# Designing a minibinder against a pentapeptide repeat protein

The target is a pentapeptide repeat family protein from a hydrothermal vent metagenome.

Target sequence: MANISISKLKAMLKEENRPHLLDTDLTGLDLSGMDFSGVTCVKANFSKTSLVRTKFEKAFLSGSNFSGADLNTADFSEATLEKVNFSKANLINATMSRANLTSAKFIQANLKEVSLTFANLTNADLRGADLNAVSFFGANLTGADLTQAKLNKTSFTKAKLDGVKGYKP

Starting binder: DELEEKIRRFIELENKARRIRRIIRAGGASERRERRLRRILRKIREEIERLFEDVDEDEFRDIMRIID

Predicted starting complex, target first:
């Protein structure tokens, strides 16, 4: 259950200095198309939230929960997403280029057509994820776990793959 | 020089991709138009990868430090 109204959230997001949303419960809200660029939402709960086309460019989201969220076409470019939970999220066509996804969870997430170019995915958990047509160009996948991931048309060009599980280059 | 041209082309292609993603994210495009724009994005990705095909890993990392 969300602990902030959409109108209050929109007002906070229009502030010049972008407020911090620490430990905020945003479940049950439809936040599609909203602009969280540069916002600090550490340990926020976005589970099962509608976030279609939502902007999170350069946002600080470490420890936040996006499990089961609809993130179709969302933009996480350059976001800080350490230890974020994207398990079972719909990330089709999202952009996560240059994001810091160290130790993030993508268990059984749908990442079809996602751009993860130059992303840091060190120790990320991608078990069972759908990685069809994903680009990992220039990404760091050191220690990542790709066990049972779907890898049709997935690009690993220039990716660091030291210690990767579930993929043989 | 050849390296400078690769960097210029890379920046150009990334800027084009960013513009296209903004159009798609705005949500007003028809399904047919959105499919066409995503095809263009895939071609941009392929061109970027080809641009650095002949660059070794150490040189590639050095180039990326300069761009960042």

Every structure and outcome here is computed, with nothing measured in the lab.

## Helices 1 and 2 and their surroundings

Q: Evaluate three swaps in the starting binder, R to P at position 38, I to F at 48 and D to N at 56: better, worse or equivalent?

A: Worse, by prediction, so the start remains the current lead. R38 hydrogen-bonds to target T73 and N93, I48 rests on target F137, and D56 grazes target K158. The variant cannot be placed reliably, though proline may well distort helix 2.

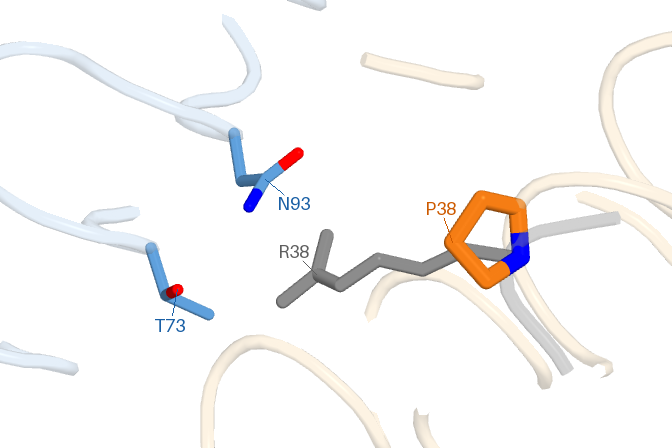
R to P at position 38 near target T73 and N93, overlaid on the earlier pose, with the old side chain gray, the new orange and the target blue. Only one of the repeated predictions is pictured each time, with dashes for its possible hydrogen bonds; the text follows the consensus of the predictions, so the two can differ.

Q: Which way do E to D at position 14, R to N at 21 and F to D at 52 move binding?

A: Sharply downward in the prediction. In the current lead, E14 forms a salt bridge with target R98, R21 lies against target T95, and F52 skims target F137. The new arrangement is uncertain, but shorter side chains may fall short of these partners.

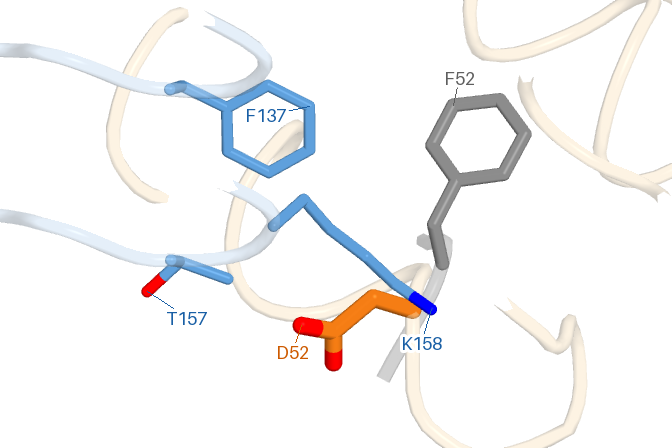
F to D at position 52, with target F137, T157 and K158.

Q: Verdict on E to K at position 49, F to Y at 60 and D to N at 68?

A: Predicted to be very detrimental. E49 hydrogen-bonds to target S155 and T157, F60 nestles among target F118, F137 and K158, and D68 brushes target R98. No dependable pose emerges, but lysine cannot accept hydrogen bonds as glutamate does.

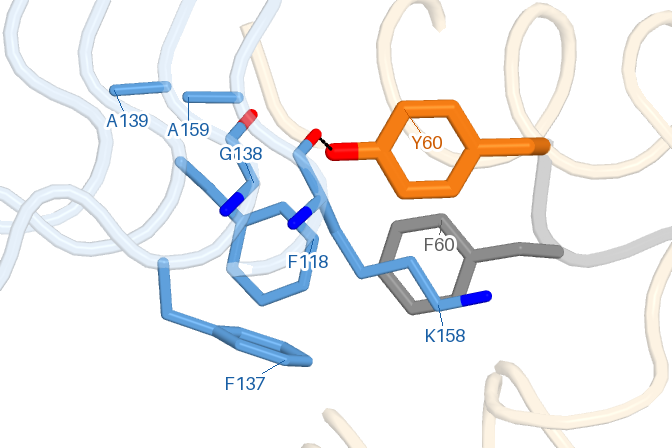
F to Y at position 60, with target F118, F137 and K158.

Q: Do F to E at position 10, E to V at 14 and R to H at 38 favour binding?

A: The prediction strongly disfavours them. A charge replaces the ring that meets target F118, valine cannot pair with target R98, and histidine has less reach toward target T73 and N93. With the placement unresolved, these are only possible causes.

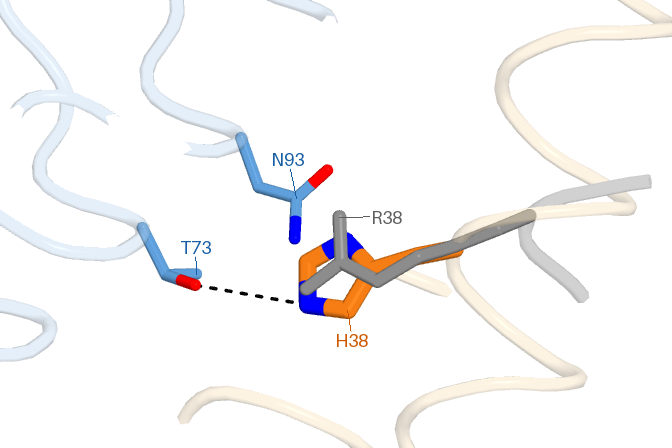
R to H at position 38, with target T73 and N93.

## The surface around target F118 and F137

Q: Is F to Y at position 10, with R to L at 45 and E to S at 49, worth synthesizing for tighter binding?

A: No, it is predicted to bind worse. F10 touches target F118, and R45 hydrogen-bonds to the backbone of target A133. Serine may be too short to replace E49 at target S155 and T157, although the variant's contacts are unknown.

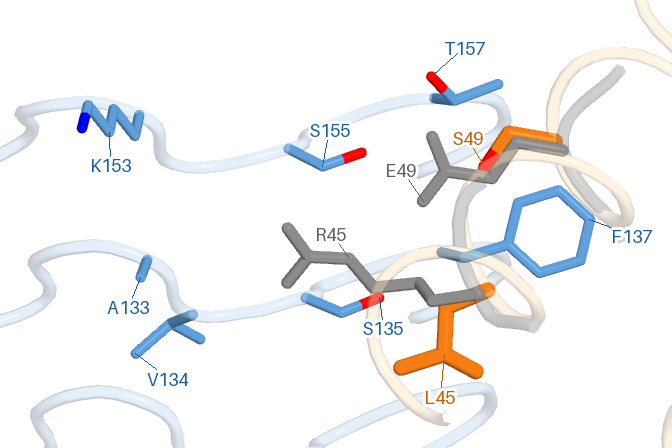
E to S at position 49 and R to L at 45, with target A133, S135, S155 and T157.

Q: How is binding affected by E to Q at position 34, E to L at 49 and M to K at 64?

A: Negatively, as modelled. The swaps remove the charge paired with target R53, the acid facing target S155 and T157, and the methionine on target F118. No trustworthy complex shows which matters.

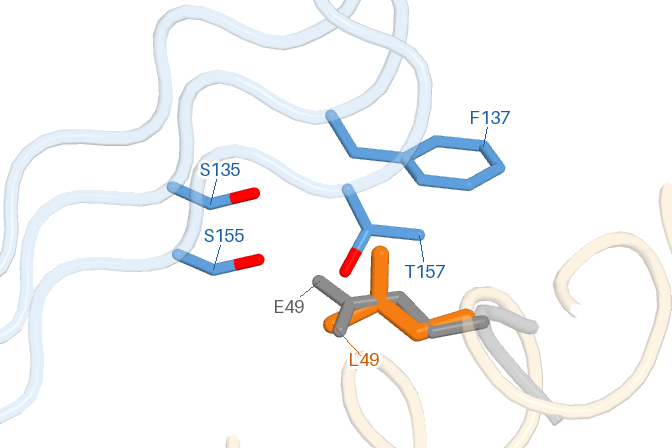
E to L at position 49 near target S155 and T157, overlaid on the earlier pose.

Q: How do you rate I to V at position 24, E to M at 49 and D to Y at 68?

A: Far worse, by prediction. I24 binds target R53 through its backbone, which valine retains, and D68 only grazes target R98. Losing the hydrogen bonds of E49 is a likelier cause, though the pose is too uncertain to tell.

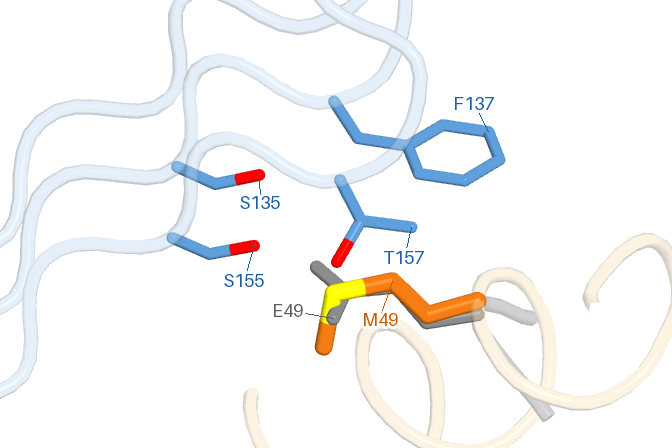
E to M at position 49, with target F137, S155 and T157.

Q: In what direction do E to A at position 14, F to Y at 60 and R to P at 61 move binding?

A: Steeply downward in the model, with no credible pose. Alanine cannot bridge to target R98, and tyrosine brings a hydroxyl toward the target's phenylalanines. Proline removes a positive charge beside target K160 but may disrupt helix 3.

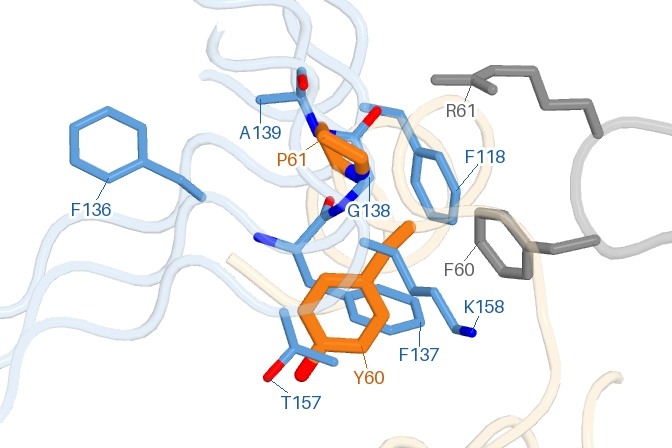
F to Y at position 60 and R to P at 61 near target F118, F137 and K158, overlaid on the earlier pose.

Q: Your verdict on E to D at position 49, D to P at 56 and M to K at 64?

A: Predicted to be highly beneficial, and all three enter the current lead. D49 keeps the hydrogen bonds to target S155 and T157, packing against T157 instead of F137. K64 still lies on target F118, and P56 still only skims target K158.

Binder I67 and D68 also settle onto target F118 as F10 leaves it, and the I67 backbone bonds to target R98. The shorter acid may let the binder sit better, but no swap is tested alone.

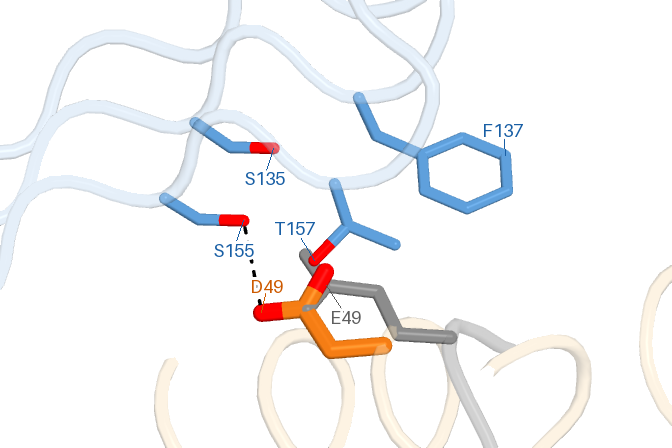
E to D at position 49, with target F137, S155 and T157.

## Helix 3 and neighbouring contacts

Q: Do E to D at position 57, R to D at 61 and D to Q at 68 help or hinder?

A: They are predicted to help, and this design becomes the current lead. D57 forms a salt bridge with target K158, which E57 hardly reached. Position 61 makes no lasting contact either way. Q68 gives up a salt bridge to target R98 but stays on target F118, where binder F10 returns. These gains plausibly outweigh the loss.

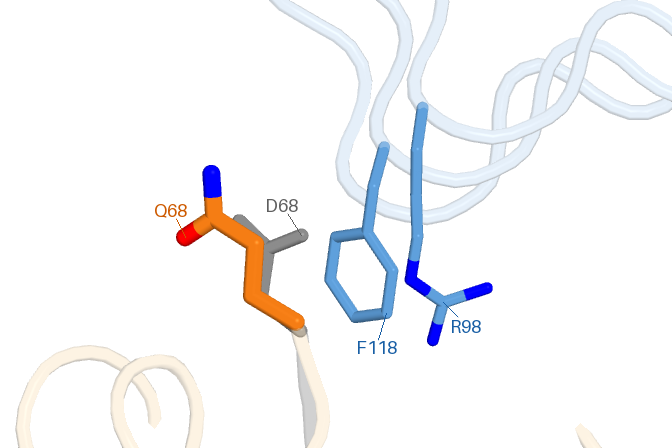
D to Q at position 68, with target R98 and F118.

Q: Should we make the design with F to L at position 10, F to Y at 60 and K to L at 64?

A: No, predicted binding is far worse. F10 and F60 both cover target F118 and F137, whereas L10 merely brushes F118 and Y60 keeps only target K158. L64 stays on F118 but loses lysine's hydrogen bond to the target's G138 backbone. This aromatic patch seems to prefer plain phenyl rings.

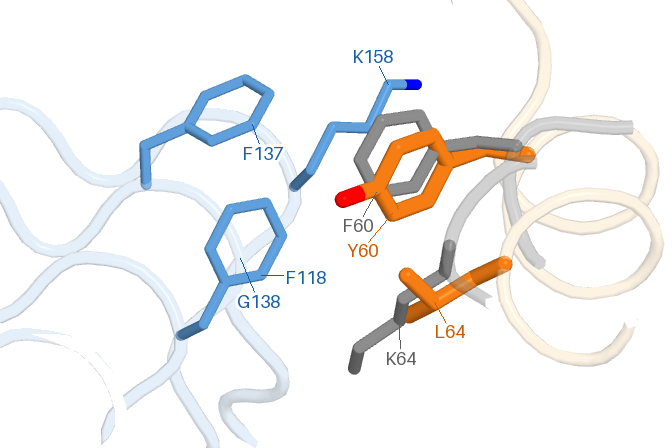
F to Y at position 60 and K to L at 64, with target F118, F137, G138 and K158.

## The polar contacts and the binder's tail

Q: What do N to A at position 15, R to F at 38 and R to A at 45 do to binding?

A: Very little, by prediction, and the current lead stands. Position 15 has no regular partner before or after. F38 packs on target N93 without arginine's hydrogen bonds, and A45 lets go of target A133 and S135. Those arginine bonds therefore look dispensable.

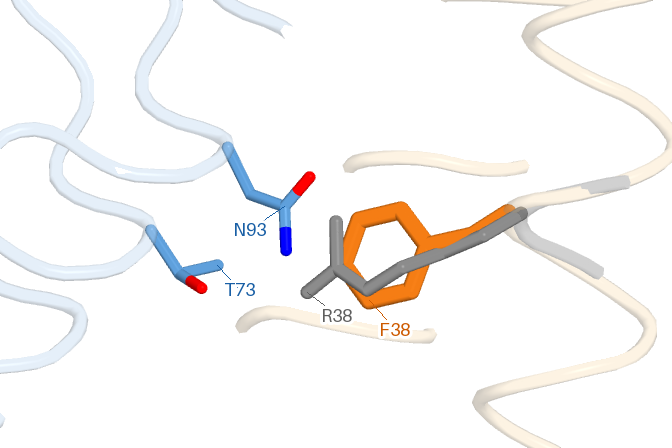
R to F at position 38, with target T73 and N93.

Q: Better, worse or equivalent: R to L at position 42, R to Y at 45 and D to L at 49?

A: Much worse in the prediction, with no reliable placement. Leucine can replace neither the salt bridge from R42 to target E113 nor the bonds from D49 to target S155 and T157. Since alanine is tolerated at 45, any harm there may come from tyrosine's bulk.

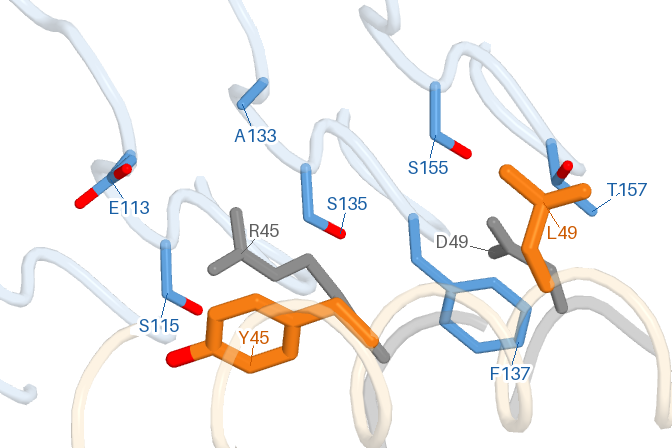
D to L at position 49 and R to Y at 45, with target A133, S135, S155 and T157.

Q: Where do R to T at position 25, P to I at 56 and I to V at 67 take binding?

A: Far downward, as computed. R25 spans target R53, T73 and D75, forming a salt bridge with D75, while T25 packs only on target K55. V67 loses its hold on target R98 and F118, and I56 changes little. New salt bridges, from binder R22 to target E57 and binder E34 to target R53, apparently fail to compensate.

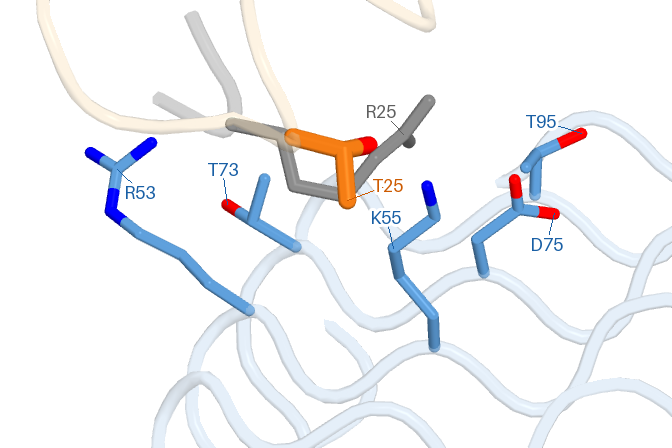
R to T at position 25, with target R53, K55, T73 and D75.

Q: Verdict on R to L at position 21, R to A at 25 and I to V at 67?

A: Strongly detrimental, by prediction. L21 leaves target T95, and A25 loses target D75 and scarcely reaches R53 and T73. This time V67 preserves isoleucine's contacts, which points toward the missing arginines.

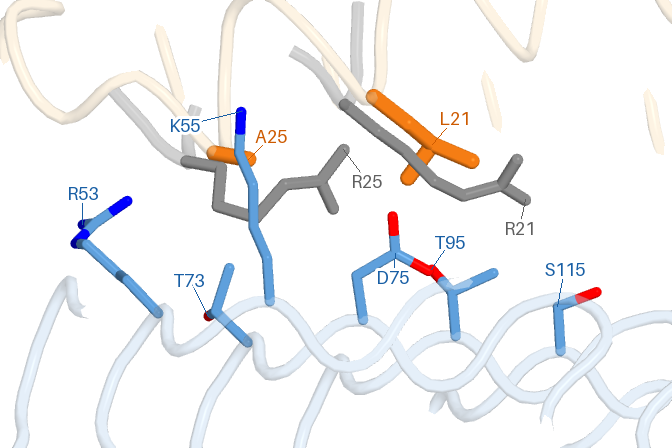
R to A at position 25 and R to L at 21, with target R53, T73, D75 and T95.

Q: Is binding favoured by E to D at position 14, F to M at 52 and Q to E at 68?

A: It is disfavoured in the model. D14 loses the salt bridge to target R98, probably because it is shorter. M52 keeps phenylalanine's contact with target F137, but E68 loosens from target F118, and binder R21 slips off target T95.

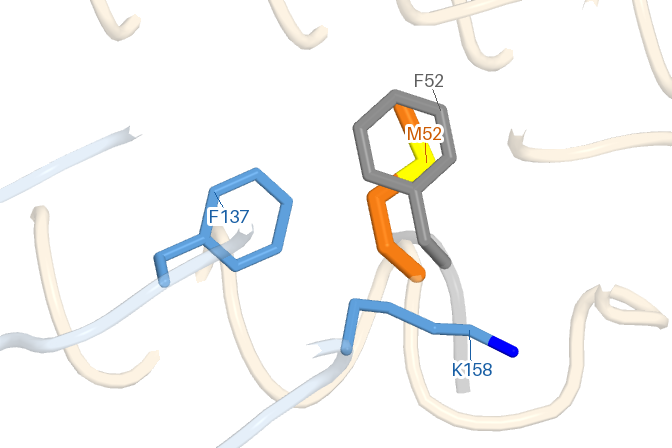
F to M at position 52, with target F137 and K158.

Q: Is R to K at position 25, with I to L at 48 and Q to S at 68, worth making?

A: No, it is expected to bind worse. K25 bridges to target D75 and E57 but loses target R53 and T73, suggesting that charge alone cannot replace arginine's broad head. L48 draws back from target F137, and binder D49 stops packing on target T157. S68 stays on target F118.

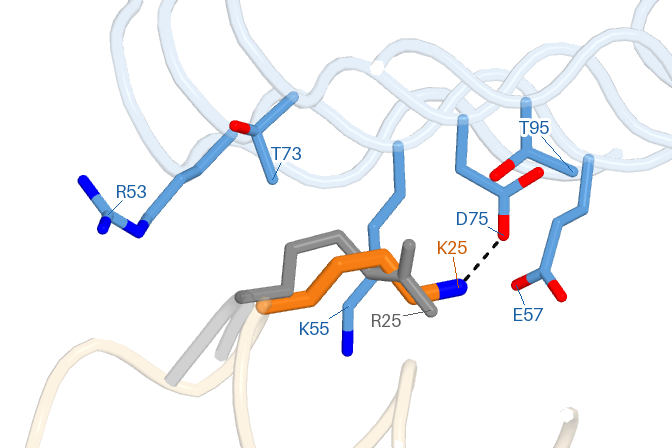
R to K at position 25, with target R53, E57, T73 and D75.

Q: How does binding respond to R to T at position 38, R to Y at 42 and K to L at 64?

A: Very negatively, the prediction says. T38 leaves target T73 and N93, Y42 trades the salt bridge to target E113 for a glancing touch on K153, and L64 again loses target G138. Binder R25 shifts a hydrogen bond from target R53 to T73. Given the earlier tolerance of F38, positions 42 and 64 are the stronger suspects.

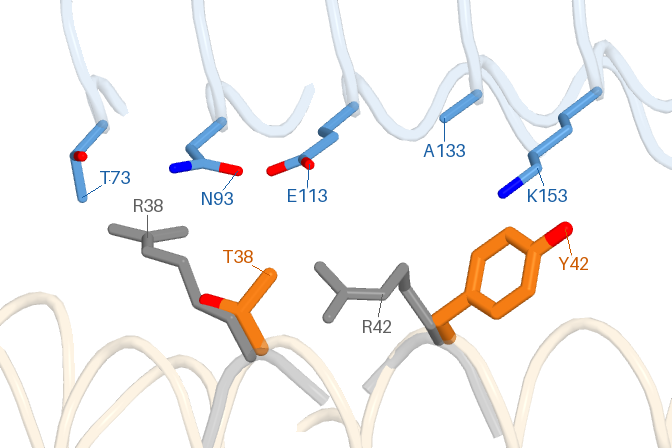
R to T at position 38 and R to Y at 42, with target T73, N93, E113 and K153.

Q: Evaluate R to Y at position 38, D to H at 49 and I to Y at 67.

A: Predicted to be far worse. Rings replace the side chains facing target N93, T157 and F118, and the binder finds no convincing position. The loss of aspartate may matter, since every design without an acid at 49 fares worse.

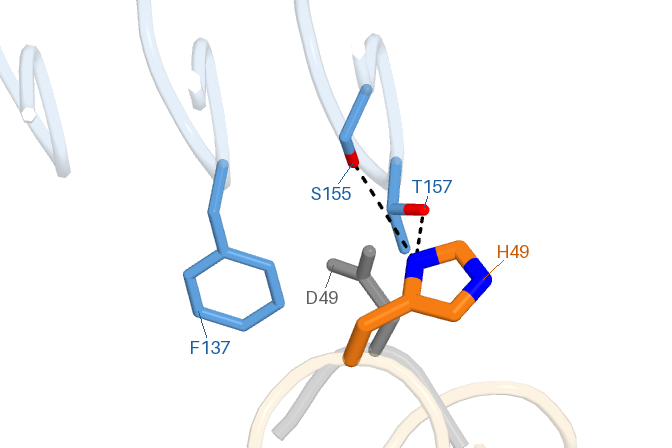
D to H at position 49, with target F137, S155 and T157.

## What this target wants

The best design overall has a confidently modelled interface and is predicted to bind far better than the start. It carries E to D at position 49, D to P at 56, E to D at 57, R to D at 61, M to K at 64 and D to Q at 68.

Final binder: DELEEKIRRFIELENKARRIRRIIRAGGASERRERRLRRILRKIREEIDRLFEDVPDDEFDDIKRIIQ

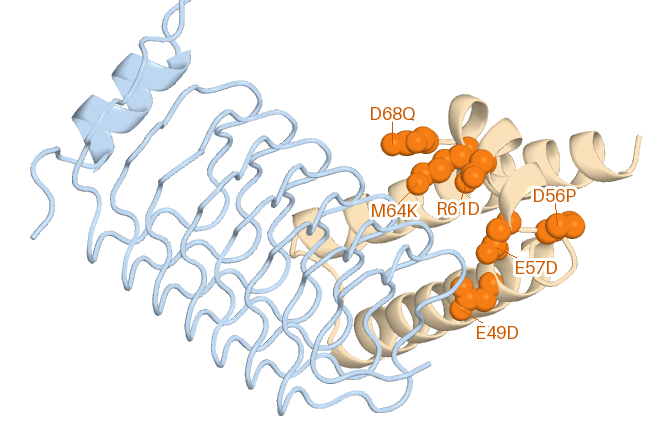
The final complex, with the target pale blue, the binder pale orange and the changed side chains as orange spheres.

Because the swaps come in threes, preferences at single positions are inferences. The predictions favour covering target F118 and F137 with binder F10, I48, F52, F60 and I67, joined by K64, which also bonds to target G138. They favour an acid at binder position 49, probably aspartate, facing target S155 and T157.

Around this centre, they favour four salt bridges: binder E14 to target R98, binder R25 to target D75, binder R42 to target E113, and binder D57 to target K158. The binder's arginines at 38 and 45 appear more negotiable.

The predictions argue against tyrosine at binder position 60, leucine at 64, shortening E14, replacing R25 or R42, and giving up the acid at 49.